Biochemist: The target is a terminase from Deinococci, or possibly one domain of it, and the binder is a nanobody.

Target sequence: MKELITTEQLQQGLKHYRRIARQDMLRAAETPHPDAFLKHAESRREVYALLGEHAEANDTQAVITRALELYRNLPFVTGTPEHEHPDIKGQENALENFFLLVGLDPKTRREARSKRVKLGDTP

Starting nanobody: EVQLQASGGGLVQAGGSLRLSCAASGRSLLLRNVAWFRQAPGKEREFVTAIKAIDGSTSYTDSVKGRFTISRDNAKNTVYLEMNSLKPEDTAVYYCATGSPRNSDRVYYESGYDYWGQGTQVTVSS

Predicted structure:
């Protein structure tokens, strides 16, 4: 079984991702689609903050379990963030970045992704 | 910006059931605390139930435990309240609300929520 990063390493990675998202929020007005760019970055920051707070009271595996629950329950949307649900796309991007940070097995990520229901559909 | 639309209220006999819906637009509820509050005539609005964003756990006020169930359908961005074994004391306007996950320590209080629905009337007759 692959050894998990420590909660300290996880918190440092989440802090790095939050800083990038905040920098993106500050520069959004300089992008072609400022409102969508801002919402995407804000949504990424919120995911990282939630996972970081969860990590304060839980070990790495528990944080991974929670992130997978969020990912499975995240509806999927089509199109680009500037036209289609930048908040959901930002949440997706942040969760997938978190999975890379913790070295999640790609099979586990693909299985979780396959469970997602299209926005507006009934399960 | 989140807009919440509550519906599903009505008149039922004691012992009956109702399901309330709260549809959200403008923002995904996935990472937010979501709750139901209620206000009977002449009373302050009171907490009924919530789902915490931080861990997905649910809380219920004691008087509804075992009878009410909060849930959500993330694909429809909608929160539900399933109400069973209704009593005349459950008569109230029911409000849905959503709040920042940072307010998870305040889910029992109105101050934990920044967006509110318009409410839906539930009337339980004897």
């Amino acid at each position: 079984m692959k050894e998990l990063i420590t909660t300290e390493q996880l918190q440092q990675g989440l802090k790095h991702y939050r800083r990038i998202a905040r920098q993106d929020m500050l520069r959004a007005a300089e992008t072609p689609h400022p409102d969508a760019f801002l919402k995407h970055a804000e949504s990424r920051r919120e995911v990282y903050a939630l996972l970081g707070e969860h990590a304060e009271a839980n070990d790495t595996q528990a944080v991974i379990t929670r992130a997978l629950e969020l990912y499975r329950n995240l509806p999927f949307v089509t199109g680009t963030p500037e036209h289609e649900h930048p908040d959901i796309k930002g949440q997706e991007n942040a969760l997938e970045n978190f999975f890379l940070l913790v070295g999640l097995d790609p099979k586990t990520r693909r299985e979780a992704r396959s469970k997602r229901v299209k926005l507006g559909d009934t399960p | 910006e989140v807009q919440l639309q509550a519906s599903g209220g009505g008149l039922v006999q004691a012992g009956g059931s109702l399901r309330l819906s709260c549809a959200a637009s403008g923002r995904s509820l996935l990472l937010r605390n979501v709750a139901w509050f209620r206000q009977a005539p002449g009373k302050e609005r009171e907490f009924v139930t919530a789902i915490k964003a931080i861990d997905g756990s649910t809380s219920y006020t004691d008087s509804v435990k075992g009878r009410f169930t909060i849930s959500r359908d993330n694909a429809k961005n909608t929160v539900y309240l399933e109400m069973n074994s209704l009593k005349p004391e459950d008569t109230a306007v029911y409000y849905c609300a959503t709040g920042s996950p940072r307010n998870s320590d305040r889910v029992y209080y109105e101050s934990g929520y920044d967006y509110w629905g318009q409410g839906t009337q539930v009337t339980v007759s004897s």

Where does the nanobody sit?

Structural biologist: On a mostly helical face, where the target's hydrophobic V47, L50 and L70 lie among charged residues such as E46, E53 and R66, and against its C-terminal loop. Numbering runs sequentially along each chain, without an antibody scheme. All structures and outcomes here are computed, not measured.

Biochemist: With the starting nanobody as the baseline, how would G26Y+I54E fare?

Structural biologist: Likely far worse. Binder G26 in CDR1 only grazes target K39, while I54 in CDR2 rests against target E53 and H54. The mutant has no reliable pose. A glutamate beside E53 may be repelled, but neither substitution can be singled out.

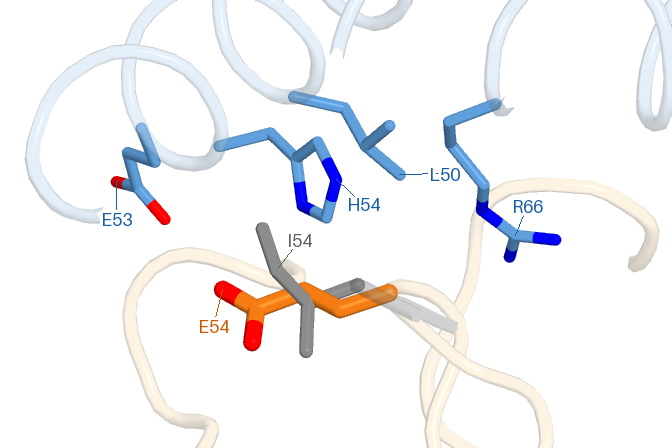
I54E near target L50, E53, H54 and R66, with the old side chain gray, the new one orange and target residues blue. Only one of the repeated predictions is pictured each time, with dashes for its possible hydrogen bonds; the discussion ignores those that don't recur across predictions.

Biochemist: Does L31Y+I54L leave the target bound more firmly than the baseline does?

Structural biologist: No, far less firmly, by prediction. Binder L31 in CDR1 nestles among target E46, V47, L50, L70 and Q91, and the mutant cannot be placed with confidence. Tyrosine may be too large for that pocket, though leucine's different branching at binder position 54 could also matter.

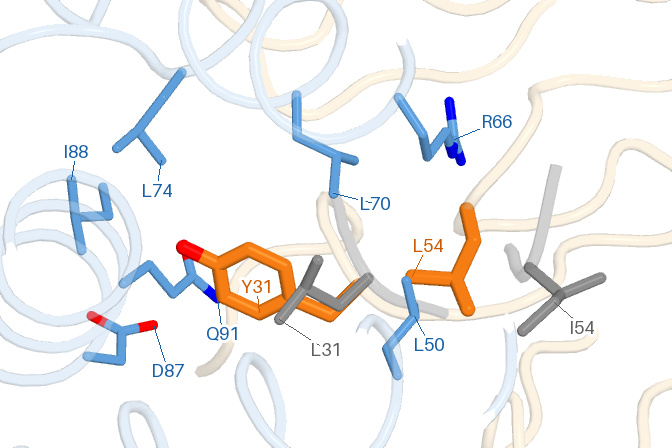
L31Y+I54L laid onto the baseline pose, near target L50, R66, L70 and Q91.

Biochemist: Does L31Y+P101L reduce affinity?

Structural biologist: Yes, predicted affinity falls sharply. Binder P101 in CDR3 touches target L50, as L31 does, and no convincing complex emerges once both are replaced. Tyrosine at 31 recurs here, which makes it a suspect, but again it has company.

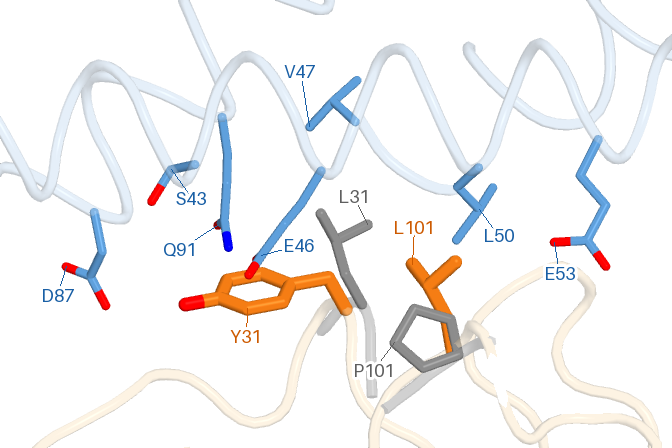
L31Y+P101L laid onto the baseline pose, near target E46, V47, L50 and E53.

Biochemist: Would L30R+D55E tighten or loosen the grip?

Structural biologist: It is expected to loosen it greatly, leaving the pose uncertain. Binder L30 in CDR1 lies against target L70, N73 and L74, a largely nonpolar patch that probably suits arginine poorly. Binder D55 in CDR2 only brushes target H54 and R66, but its replacement may contribute too.

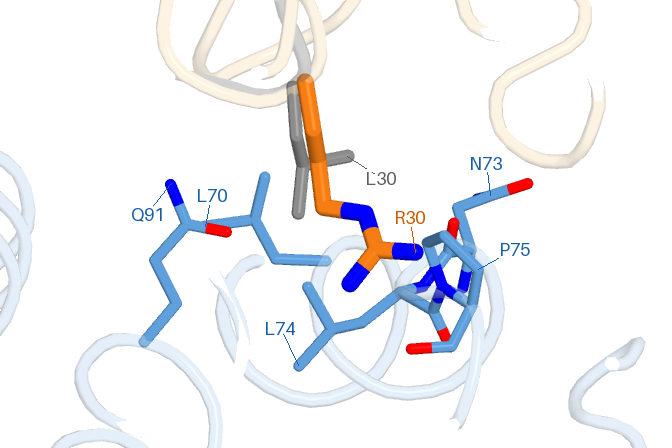
L30R laid onto the baseline pose, near target L70, N73 and L74.

Biochemist: Were the binder to carry R102K, how would it fare?

Structural biologist: Likely on par with the baseline, which stays. Binder R102 in CDR3 sits near the similarly charged target R45, and lysine makes no lasting contact. The substitution keeps the charge and apparently gives up nothing useful.

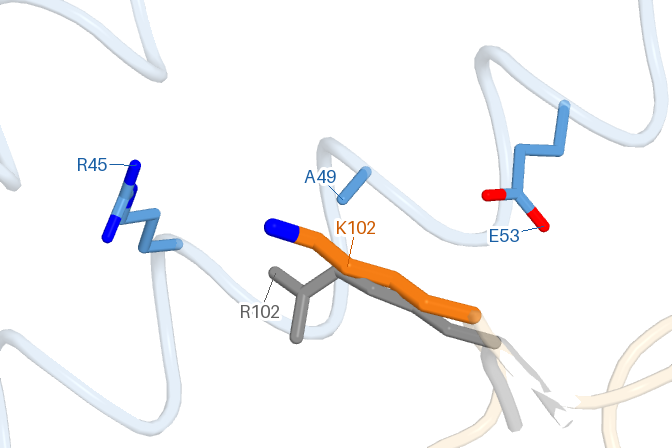
R102K with target R45, A49 and E53.

Biochemist: Is the target held more firmly with L31I?

Structural biologist: Yes, more firmly in the prediction, and this becomes the baseline. Isoleucine meets the same target residues as leucine: E46, V47, L50, L70 and Q91. Nearby, binder R27 gains a salt bridge to target E42, R32 one to target E46, and S28 a hydrogen bond to target Q91. Branching closer to the backbone may settle CDR1 more favorably.

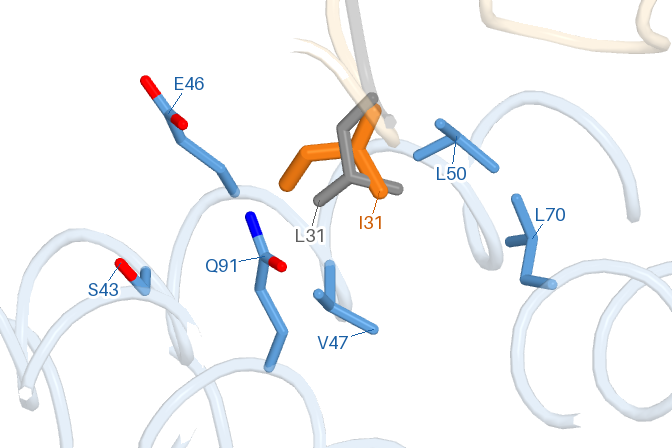
L31I among target E46, V47, L50, L70 and Q91.

Biochemist: Does I31V+P101W lower affinity?

Structural biologist: No, it raises predicted affinity, and both substitutions carry forward. The smaller binder V31 retains only target L50, and the salt bridges from binder R27 and R32 disappear. But where proline touched only target L50, tryptophan covers A49, L50 and E53 and hydrogen-bonds to E46. Binder L30, I54 and N74 also gain contacts. The broad ring plausibly outweighs the losses, although its effect is not isolated.

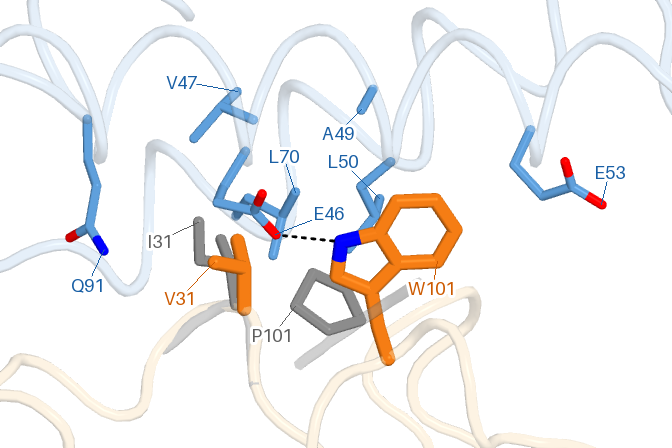
I31V+P101W with target E46, A49, L50, E53 and L70.

Biochemist: Would D55E alone tighten the grip or loosen it?

Structural biologist: Loosen it considerably, as modelled. The longer side chain turns a glancing contact with target R66 into a salt bridge, but binder I54 loses its hold on target E53 and H54, including a backbone hydrogen bond. The new ion pair may pull CDR2 out of position.

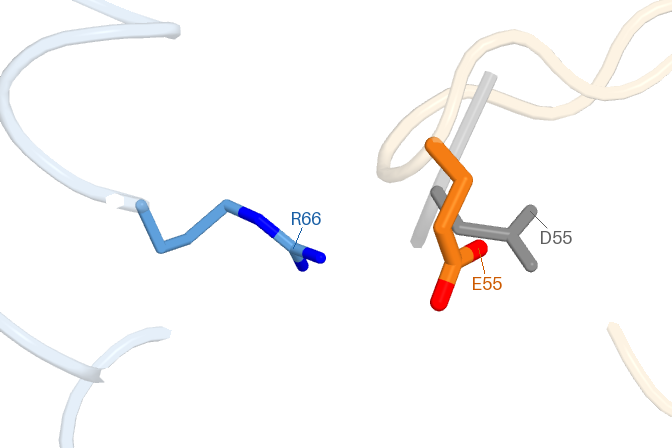
D55E beside target R66, with the old binder laid onto the new pose.

Biochemist: How would A53I+R102D compare with the baseline?

Structural biologist: Likely far worse, with no dependable pose. In the current baseline, binder A53 in CDR2 makes a backbone hydrogen bond to target R66, and binder R102 a salt bridge to target E46. Aspartate would face E46 with a like charge, and isoleucine might crowd CDR2.

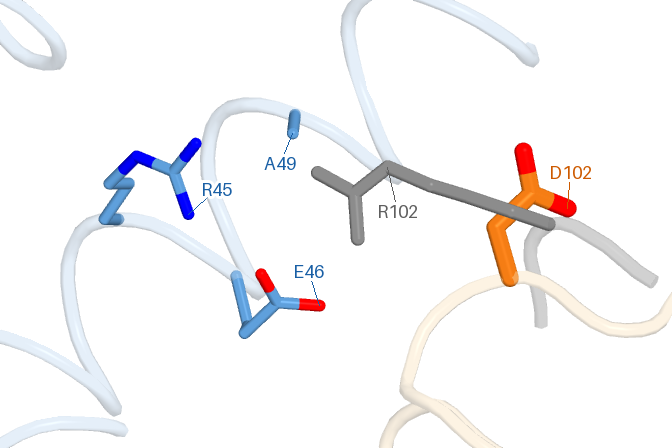
R102D laid onto the baseline pose, near target R45, E46 and A49.

Biochemist: Does V34S+A53V bind the target more firmly?

Structural biologist: No, about as firmly by prediction, so the baseline stands. Binder position 34 makes no persistent target contact either way. Valine at 53 keeps the backbone bond to target R66, though binder I54 slips off target L50. A little extra bulk seems tolerable here.

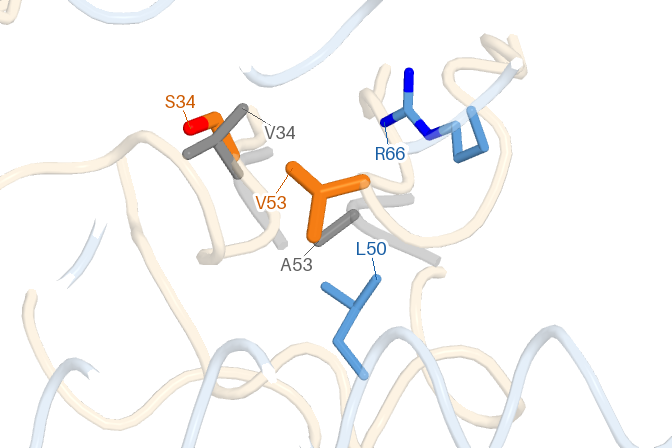
V34S+A53V with target L50 and R66.

Biochemist: Does G56R cost affinity?

Structural biologist: Yes, the computed loss is large. Binder G56 in CDR2 hardly reaches target R66. Arginine lies against target R66 and E69 and forms a salt bridge with E69, while binder I54 loses its backbone bond to target H54. Repulsion from R66, or losing glycine's flexibility, may outweigh the bridge.

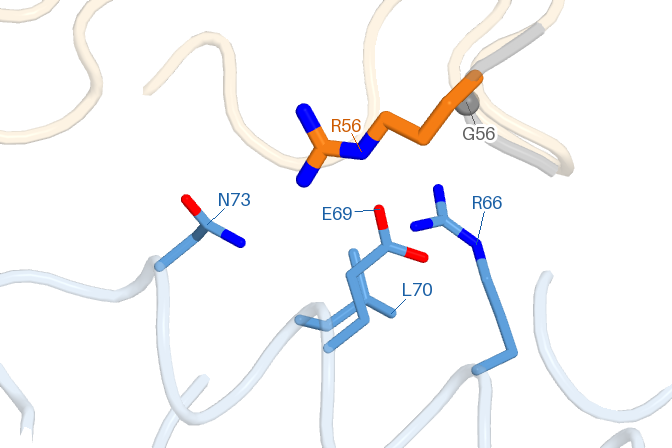
G56R with target R66, E69, L70 and N73.

Biochemist: Would A53W+I54H strengthen or weaken the hold?

Structural biologist: It is predicted to weaken it greatly. Tryptophan trades alanine's backbone bond to target R66 for contact with L50, R66 and L70. Histidine touches and hydrogen-bonds to target R66, abandoning isoleucine's contacts with target L50, E53 and H54. Binder W101 and R102 also lose their bonds to target E46, suggesting that the disturbance spreads to CDR3.

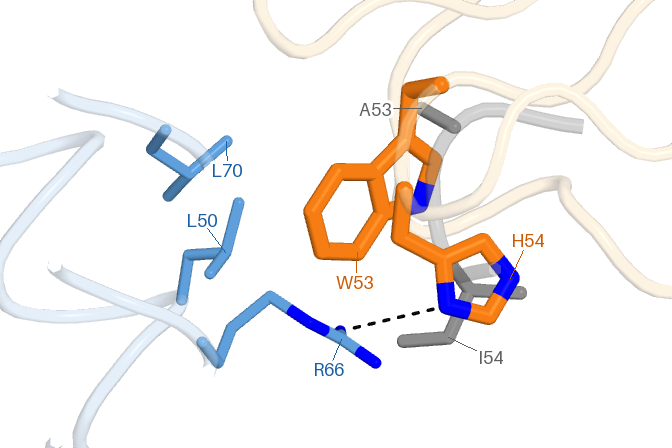
A53W+I54H near target L50, R66 and L70, with the old binder laid onto the new pose.

Biochemist: How would the binder fare with S28F+R102Y?

Structural biologist: Likely far worse. Phenylalanine keeps the backbone bond to target D87 and meets L74, P75 and I88, but lacks serine's hydrogen bond to target Q91. Tyrosine merely skims target A49, giving up the E46 salt bridge. Hydrogen bonds from binder W101 to target E46 and binder K76 to target T122 also go. The added nonpolar contact apparently cannot compensate.

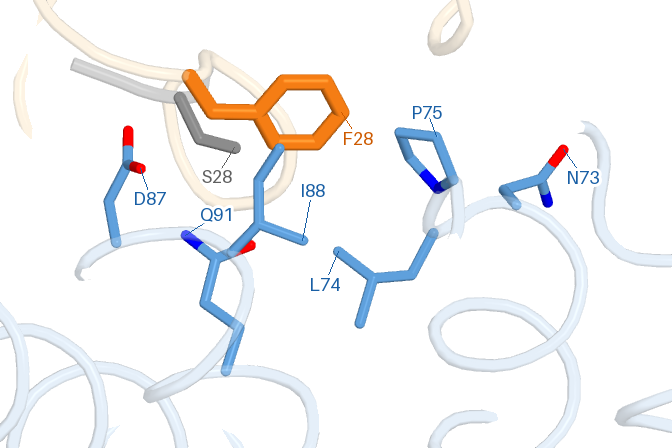
S28F with target L74, P75, D87, I88 and Q91.

Biochemist: Is the target bound more firmly with I54M+D55R?

Structural biologist: No, much less firmly in the prediction, and no trustworthy pose results. Flexible methionine may not reproduce isoleucine's fit against target L50, E53 and H54, while arginine replaces a negative charge with a positive one near target R66. Either could be responsible.

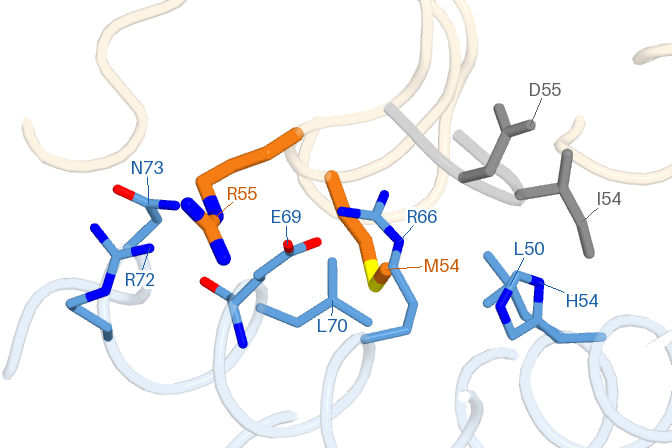
I54M+D55R laid onto the baseline pose, near target L50, H54, R66 and E69.

Biochemist: Does S28N+R102L reduce affinity?

Structural biologist: Yes, predicted affinity drops. Asparagine still hydrogen-bonds to target D87 and Q91, though the backbone bond to D87 is gone. Leucine loses the salt bridge to target E46 and finds no stable partner, and binder W101 loses its E46 hydrogen bond. That again hints that polar bonds to E46 matter.

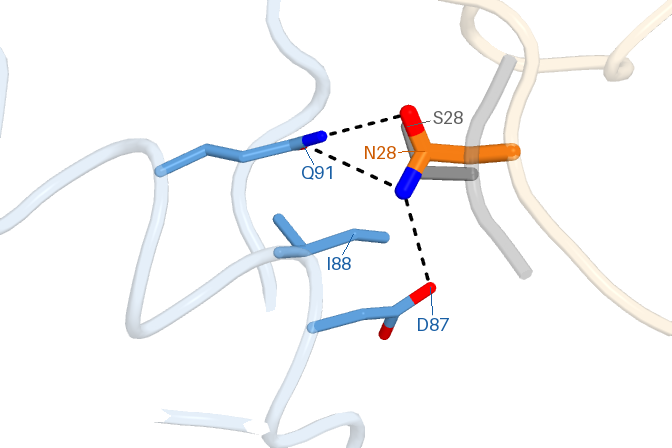
S28N with target D87, I88 and Q91.

Biochemist: Would V31I+Y108G tighten or loosen the grip?

Structural biologist: Tighten it, as modelled, and this becomes the baseline. Where valine reached only target L50, isoleucine also meets E46, V47 and L70, although binder N74 loses a hydrogen bond to target N73. Binder position 108 in CDR3 has no consistent target contact before or after. Refilling the pocket is the likelier cause, but glycine could act through loop shape.

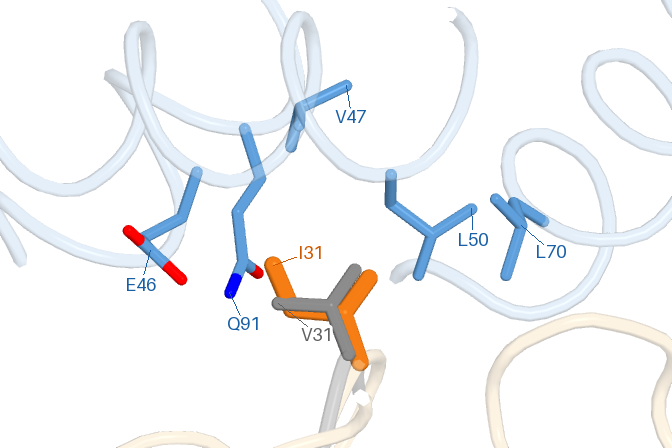
V31I among target E46, V47, L50, L70 and Q91.

Biochemist: Were the binder to carry D55E+W101A, how would it do?

Structural biologist: Likely far worse, and its placement becomes uncertain. Alanine cannot replace tryptophan's coverage of target A49, L50 and E53 or its hydrogen bond to E46. Binder D55 only skirts target H54, R66 and E69, but D55E is already unfavorable alone, so W101A cannot take all the blame.

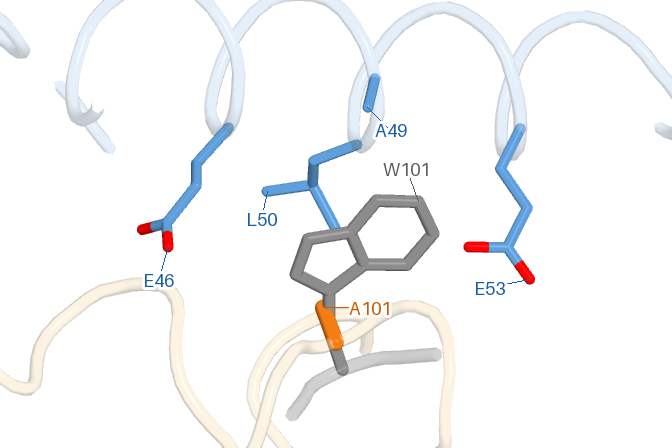
W101A laid onto the baseline pose, near target E46, A49, L50 and E53.

Biochemist: Which design comes out best overall?

Structural biologist: The one carrying L31I+P101W+Y108G relative to the start. It is predicted to be far better than the starting nanobody, with a confidently modelled interface.

Its sequence: EVQLQASGGGLVQAGGSLRLSCAASGRSLLIRNVAWFRQAPGKEREFVTAIKAIDGSTSYTDSVKGRFTISRDNAKNTVYLEMNSLKPEDTAVYYCATGSWRNSDRVGYESGYDYWGQGTQVTVSS

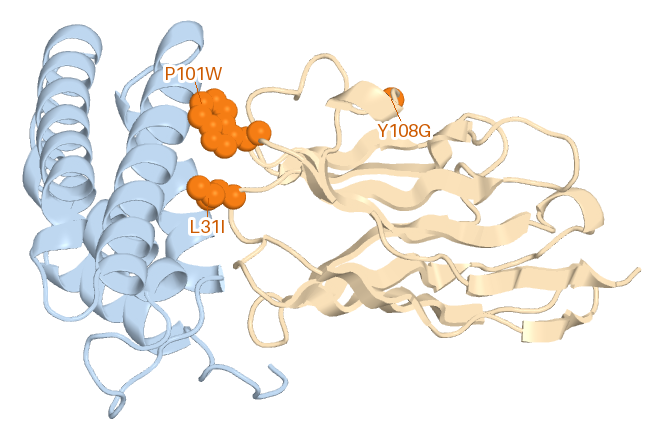
The whole final complex, target pale blue and binder pale orange, with side chains that differ from the start as orange spheres.

Biochemist: So what does this target want from a binder?

Structural biologist: The predictions favor closely fitting hydrophobic side chains around target L50 and L70: leucine at binder position 30, isoleucine at 31 and 54, and tryptophan at 101. Of these, only isoleucine at 31 is supported by a substitution made alone.

Around that core they favor polar partners: binder S28 for target D87 and Q91, and binder W101 and R102 for target E46. A small residue at binder position 53 preserves the backbone bond to target R66, while framework A75 and K76 hold the target's C-terminal loop.

They disfavor glutamate at binder position 55 and arginine at 56, despite the salt bridge each adds. Paired substitutions also argue, less directly, against aromatics at 28, 31 or 53, charge at 30 or 54, and removing the partners of target E46. Here, a new contact seems seldom to repay disturbing the ones around it.